Q: The target is 6-phosphogluconolactonase, an arthropod enzyme of the pentose phosphate pathway. Which part of its surface does this 72-residue minibinder cover?
Target sequence: MEKIEVVDSEEQVVHALVHFVEEKSKAAIAERDRFVIGLSGGSACTFFCKGLPMITSDWTKWKFIFCDERIVPFDDAECTFSVYKNQLFSKIPLTDENFVVIDPSLSAKDAAEDYERKLKALYPDVVGLPKFDFLLVGAGPDGHTCSLFPGHPLLDVTDRWVTSIEDSPKPPPCRVTLTYPIINNALCAAFAFAGAGKADLVKRLLKDKEDLPANRVKPLELLWILDKSAASQL
Starting binder sequence: MSELEKELREFARELGLTEEEIDVILSDPQLLKDLRIFYKIKSRYYETDEIKEEIREWIRKEVKKIKKKLKQ

A: The surface is made of loops. Its centre is a proline-rich stretch of the target, Pro169 to Pro173, interrupted by Lys170. Around it lie acidic target residues, Asp76, Glu78, Asp142, Glu166 and Asp167, along with Phe149 and His152. Structures and binding changes here all come from computational models; none is an experimental observation. For the starting binder, the modelled placement on the target is too uncertain to trust, so its contacts are unknown.

Q: Take the first candidate, lysine in place of Glu54 on the binder's helix 4. How would you characterise its binding outcome?

A: Impaired binding, by prediction. The mutation swaps a negative side chain for a positive one. Neither version has a dependable pose, so the contacts cannot explain the loss. One possibility is repulsion from the target's Lys170, if position 54 lies near it. Glu54 stays.

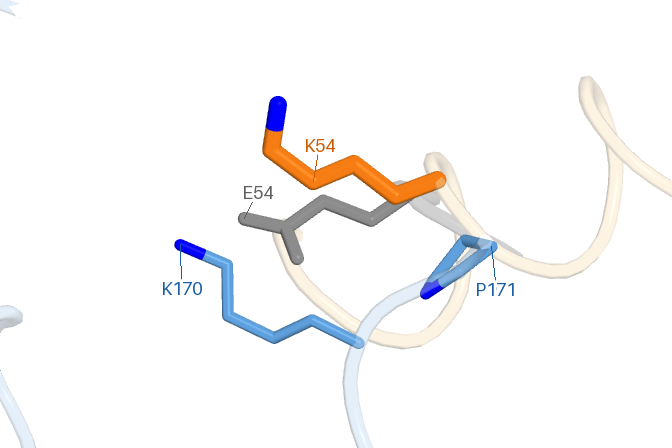
Lysine in place of Glu54, with the old side chain gray, the new one orange, and target residues Lys170 and Pro171 blue. Here and below, any dashes link polar atoms that lie close in one sampled model; the description keeps to bonds found in a majority of the models.

Q: Next is valine in place of Phe38, on the binder's helix 3. Does it favour or disfavour binding to the target?

A: It is predicted to disfavour binding. Valine is hydrophobic like phenylalanine, but smaller and without the ring. Lost bulk is a plausible reason, though with no reliable pose before or after, it can't be tied to a target residue. The starting design remains the running best.

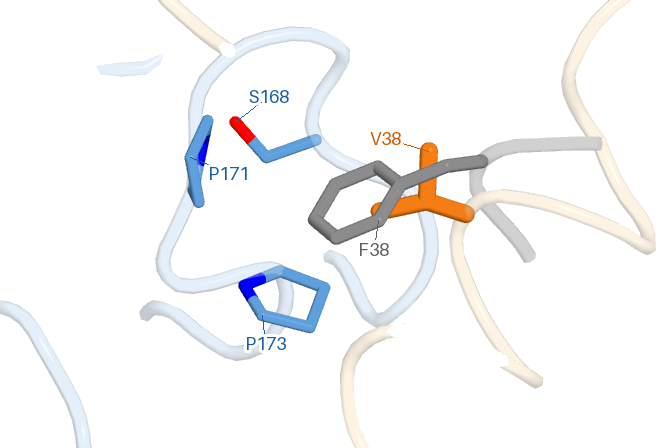
Valine in place of Phe38, with target residues Ser168, Pro171 and Pro173 drawn.

Q: Also on helix 3, consider leucine in place of Asp34. Does this mutation affect how the binder binds the target?

A: It seems to: binding is predicted to weaken. A charged side chain gives way to a larger, greasy one. The uncertain poses show no contact gained or lost, so the cause stays open. Asp34 is kept.

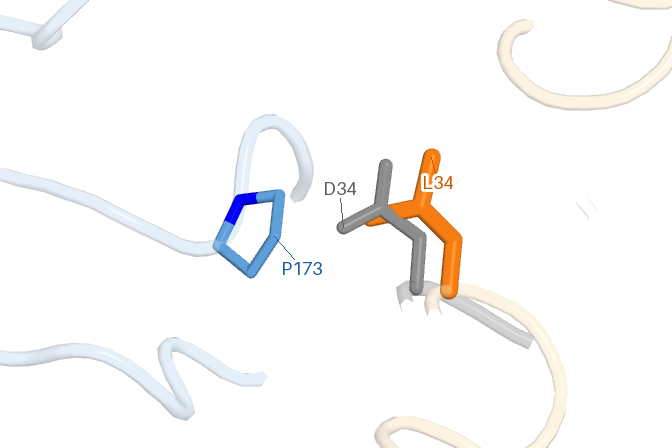
Leucine in place of Asp34, with target residue Pro173 drawn.

Q: Now glutamate in place of Ile51 on helix 4. Would this candidate bind more tightly or more loosely than the running best?

A: More loosely, according to the model. The mutation puts a negative charge where there was a hydrophobic side chain. On a surface with so many acidic residues, an added negative charge is a likely handicap, but the pose is too unsure to show what position 51 faces. Ile51 stays.

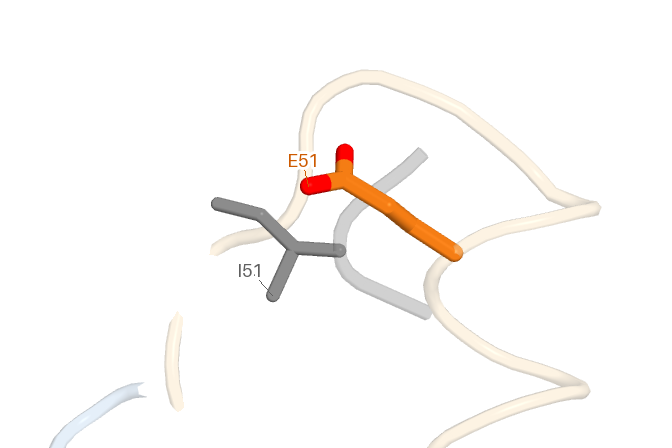
Glutamate in place of Ile51, with no target residue close enough to be drawn.

Q: Return to position 34, this time with proline in place of Asp34. Better binder, worse binder, or equivalent?

A: Equivalent, as far as the model can tell. Proline can strain a helix, yet no cost is predicted here. Leucine at the same position does worse, so losing the aspartate's charge cannot by itself account for that earlier drop. With contacts unresolved, the difference goes unexplained. The running best keeps Asp34.

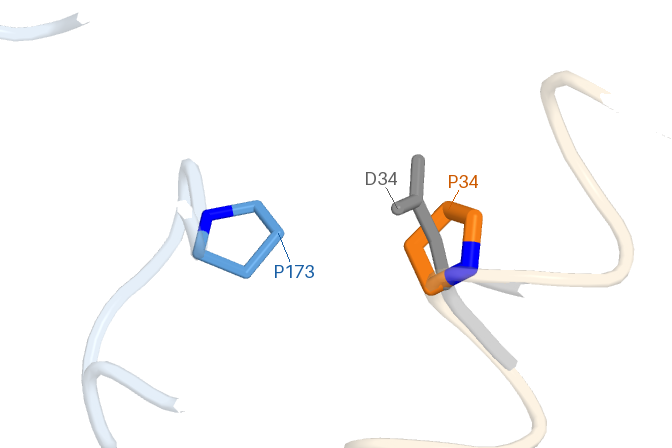
Proline in place of Asp34, with target residue Pro173 drawn.

Q: Towards the end of helix 3, glutamine replaces Arg44. In which direction does that shift affinity?

A: Neither direction; affinity is predicted to stay about level. Glutamine is still polar but has no positive charge. An arginine could pair with one of the target's acids, but no trustworthy pose shows it doing so at this stage. Arg44 is retained.

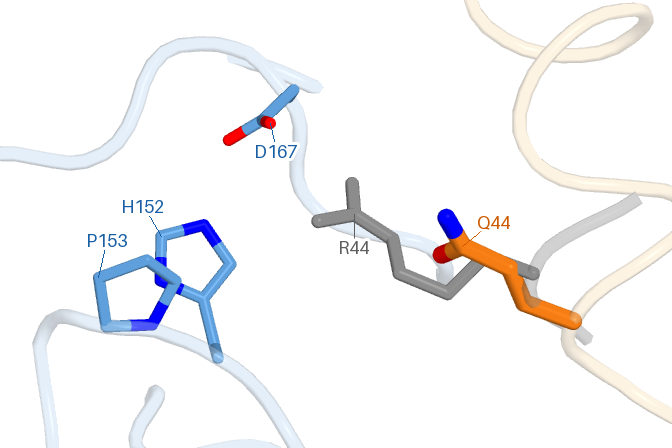
Glutamine in place of Arg44, with target residues His152, Pro153 and Asp167 drawn.

Q: Position 38 again, now with methionine in place of Phe38. What is the binding outcome?

A: Impaired binding is predicted. Methionine is hydrophobic and longer than valine, yet it also falls short of phenylalanine. What both replacements lack is the aromatic ring, which may be what counts. The pose remains unreliable, so this is inference from chemistry alone, and Phe38 stays.

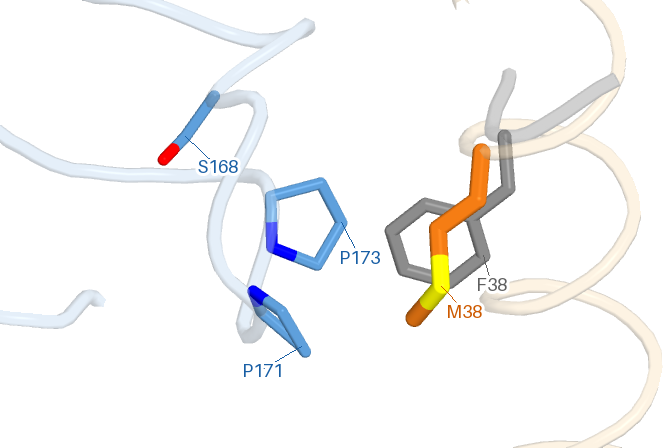
Methionine in place of Phe38, with target residues Ser168, Pro171 and Pro173 drawn.

Q: Far along helix 4, arginine replaces Lys65. Does this favour or disfavour binding?

A: It is expected to do neither. Both side chains are long and positively charged, so whatever role the charge plays is probably preserved. No contact can be assigned with confidence. Lys65 remains in the running best.

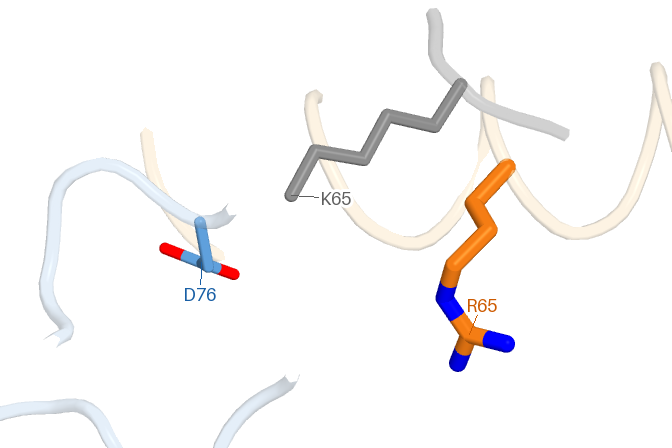
Arginine in place of Lys65, with target residue Asp76 drawn.

Q: In the loop between helices 3 and 4, tyrosine replaces Glu47. Does this mutation affect how the binder binds?

A: It seems to: binding is predicted to improve by a large margin. The model now settles on a confident pose, in which Tyr47 rests against the target's Pro169. The old glutamate's contacts are unknown, but trading a negative charge for an aromatic ring plausibly suits an acidic, proline-rich surface. Tyrosine at 47 is carried forward, and the new running best has contacts that can be read.

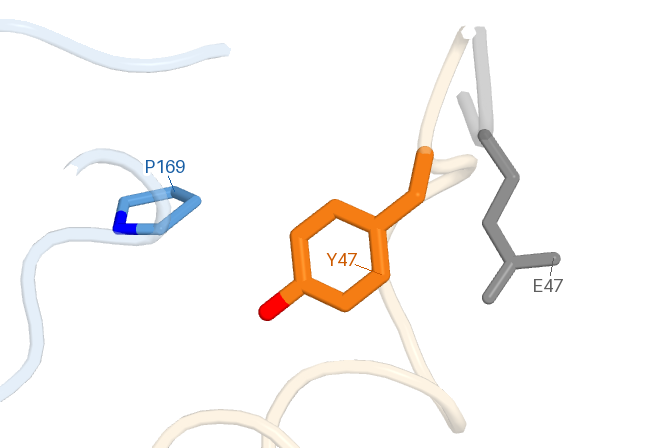
Tyrosine in place of Glu47, with the old binder laid onto the new pose and target residue Pro169 drawn.

Q: On that background, histidine replaces Ile41 on helix 3. Does the candidate bind more tightly or more loosely than the running best?

A: Neither; it is predicted to bind about as well. Ile41 lies against the target's Asp167 and Pro169. His41 keeps both contacts, and its side chain adds a hydrogen bond to the backbone of Asp167. Nearby, Tyr45 gains contact with Pro150, and Tyr47 a hydrogen bond to the backbone of Pro169. The extra contacts bring no predicted gain; perhaps the loss of a hydrophobic side chain offsets them. Ile41 stays.

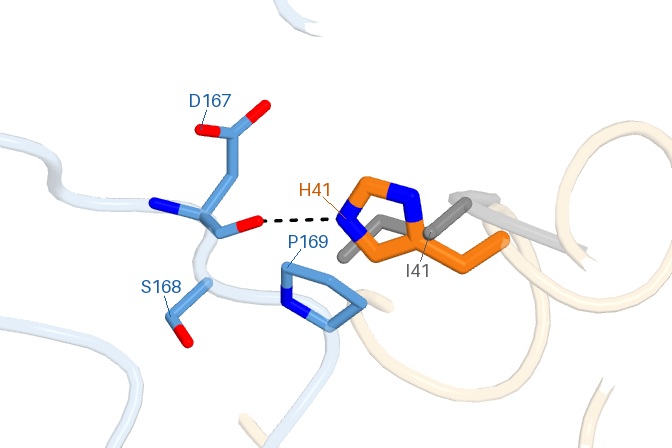
Histidine in place of Ile41, with target residues Asp167, Ser168 and Pro169 drawn.

Q: Now leucine in place of the newly introduced Tyr47. Better binder, worse binder, or equivalent?

A: Equivalent, by prediction, even though contacts disappear. Leu47 has no lasting contact with the target, whereas Tyr47 touches Pro169. Elsewhere, Ile51 loses Asp142 and Lys170, and Trp58 loses Glu78. Since leucine does about as well as tyrosine, much of the earlier gain may come from removing Glu47's negative charge rather than from the ring. Tyr47 is kept.

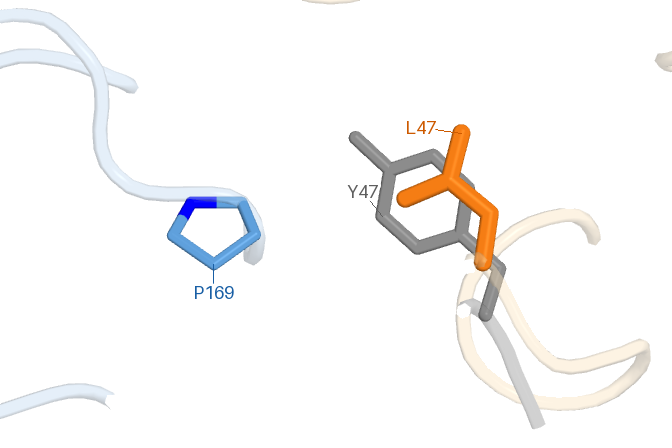
Leucine in place of Tyr47, with target residue Pro169 drawn.

Q: Helix 4 next: glutamine replaces Ile55. Which way does affinity shift?

A: Downward; affinity is predicted to drop. Ile55 sits against the target's Pro171. Gln55 keeps that contact and its side chain adds a hydrogen bond to the backbone of Pro169, but a polar group probably suits this spot less well. Around it, Tyr45 trades its hydrogen bond and packing with Asp142 for contact with His152, and Ile51 leaves Lys170. Ile55 stays.

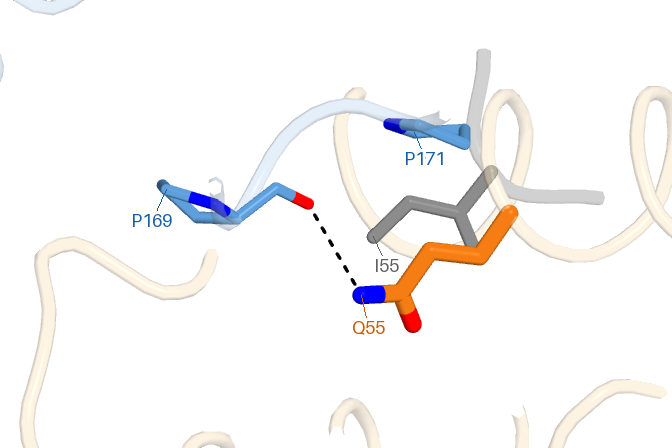
Glutamine in place of Ile55, with target residues Pro169 and Pro171 drawn.

Q: Serine now replaces Phe38, whose contacts can be seen in the current pose. What is the outcome?

A: Severely impaired binding is predicted. Phe38 spans the target's Pro169, Lys170, Pro171 and Pro173. With serine, small and polar, the model no longer finds a dependable pose at all. Losing that broad hydrophobic face is the likely reason. Phe38 is retained.

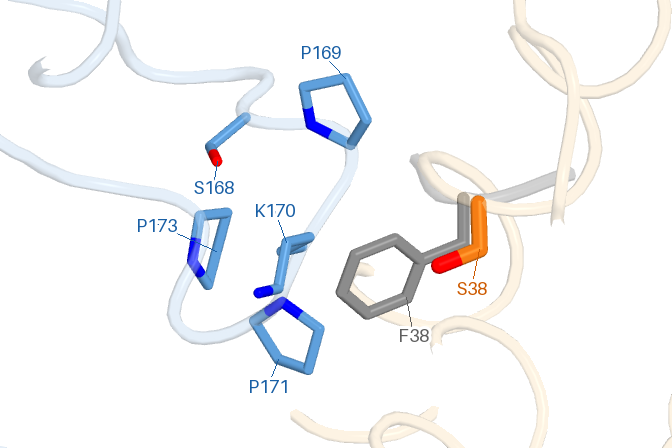
Serine in place of Phe38, with target residues Ser168, Pro169, Lys170, Pro171 and Pro173 drawn.

Q: Aspartate in place of Glu50, near the start of helix 4: does it favour or disfavour binding?

A: Neither, by prediction. Glu50 touches the target's Pro141; the shorter Asp50 has no lasting contact, and Ile51 also loses Lys170. The charge is unchanged and the lost contacts appear to matter little. The running best keeps Glu50.

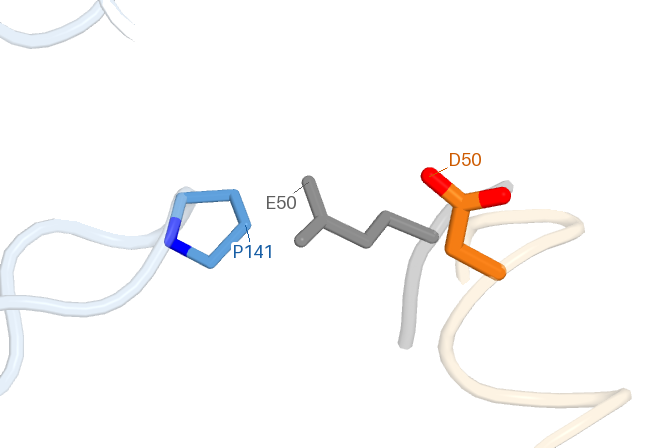
Aspartate in place of Glu50, with target residue Pro141 drawn.

Q: Position 41 again, with valine in place of Ile41. Does this mutation change how the binder binds?

A: It seems to: binding is predicted to improve. Val41 touches the same target residues as isoleucine did, Asp167 and Pro169, while Ile51 loses Asp142 and Lys170. The contact changes therefore don't explain the gain; a slightly smaller hydrophobic side chain may simply fit better here. Valine at 41 joins tyrosine at 47 in the new running best.

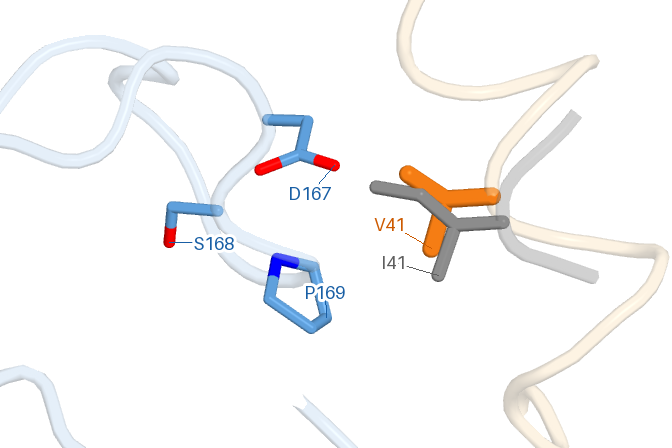
Valine in place of Ile41, with target residues Asp167, Ser168 and Pro169 drawn.

Q: The same trim on helix 4, valine in place of Ile55: more tightly or more loosely than the running best?

A: Much more loosely, the model predicts. Val55 still touches Pro171, but Tyr47 loses Pro169 while Tyr45 picks up Pro150. Valine is hydrophobic, so polarity can't be the problem this time; the missing bulk may be. Ile55 stays.

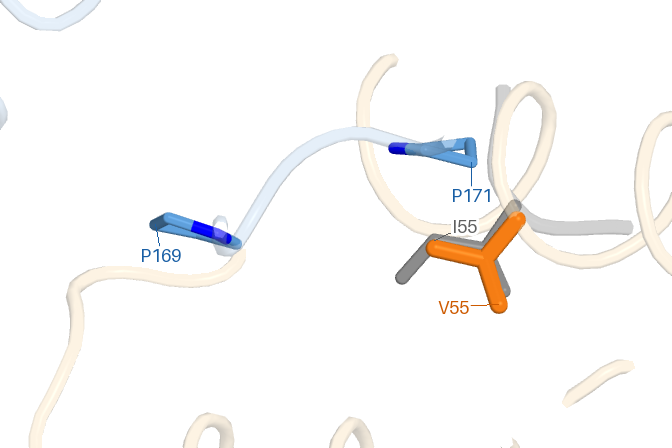
Valine in place of Ile55, with target residues Pro169 and Pro171 drawn.

Q: Tyrosine replaces Phe38, keeping the ring and adding a hydroxyl. Better, worse, or equivalent?

A: A far worse binder, by prediction. Phe38 touches Pro169, Lys170, Pro171 and Pro173; Tyr38 holds on to Pro171 alone, and Trp58 loses Glu78. The added polar group is probably poorly accommodated, so a ring is not enough by itself. Phe38 remains.

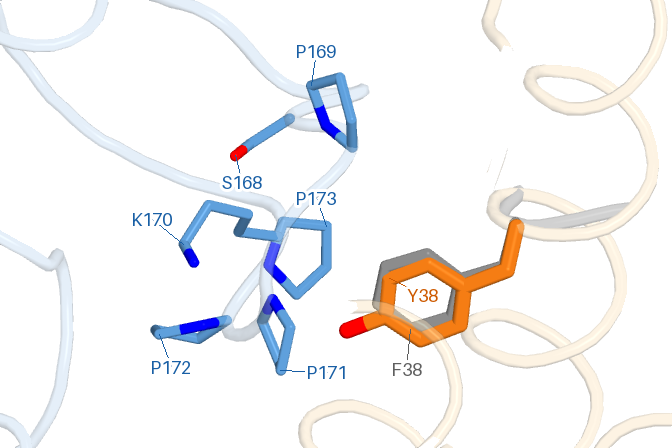
Tyrosine in place of Phe38, with target residues Ser168, Pro169, Lys170, Pro171, Pro172 and Pro173 drawn.

Q: Threonine in place of Ile37, on helix 3: which way does affinity move?

A: Upward; affinity is predicted to rise. Ile37 touches the target's Asp167 and Pro173, while Thr37 keeps only Asp167. The contact count offers no explanation, though a smaller, more polar side chain may sit more comfortably beside an acid. Threonine at 37 is carried forward.

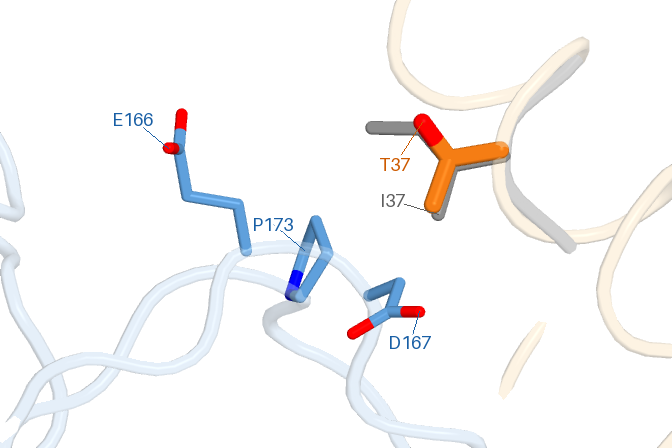
Threonine in place of Ile37, with target residues Glu166, Asp167 and Pro173 drawn.

Q: Which design is the overall best?

A: It is this last one, carrying threonine at 37, valine at 41 and tyrosine at 47. It is predicted to bind far better than the starting design, in a confident pose.
Final binder sequence: MSELEKELREFARELGLTEEEIDVILSDPQLLKDLRTFYKVKSRYYYTDEIKEEIREWIRKEVKKIKKKLKQ

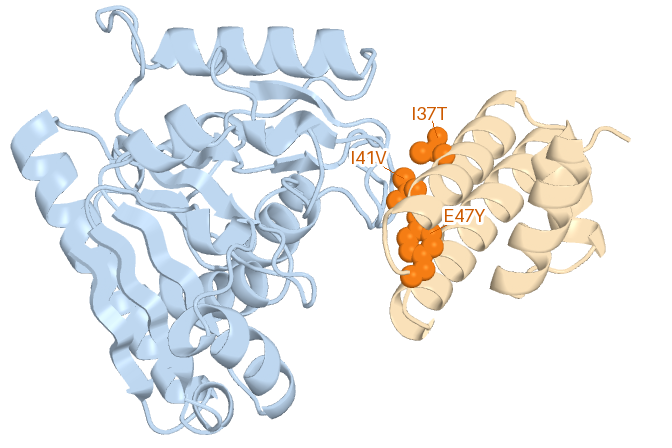
The whole final complex, target pale blue and binder pale orange, with the side chains that differ from the start as orange spheres.

Q: What, then, does this target want from a binder?

A: The predictions favor a hydrophobic core against the proline-rich loop. Position 38 needs phenylalanine: valine, methionine, serine and tyrosine all lose out. Position 55 wants isoleucine's full bulk, without polarity. Trp58 spans Pro171 to Pro173 and also touches Glu78, though no replacement is tested.

Beside Asp167, smaller side chains do well: valine at 41 and threonine at 37. At 47, avoid glutamate; tyrosine and leucine are predicted to be about equal.

Charges should complement the target. In the final model, Glu54 pairs with Lys170, Arg44 with Asp167, and Lys65 with Asp76. Lysine at 54 is predicted to hurt, while arginine at 65 serves as well as lysine. Losing Arg44's charge costs nothing in the one test, but that test predates a confident pose. Avoid adding negative charge near the target's acids: glutamate at 51 is predicted to hurt, and Glu62 sits close to Asp76, an untested weak point.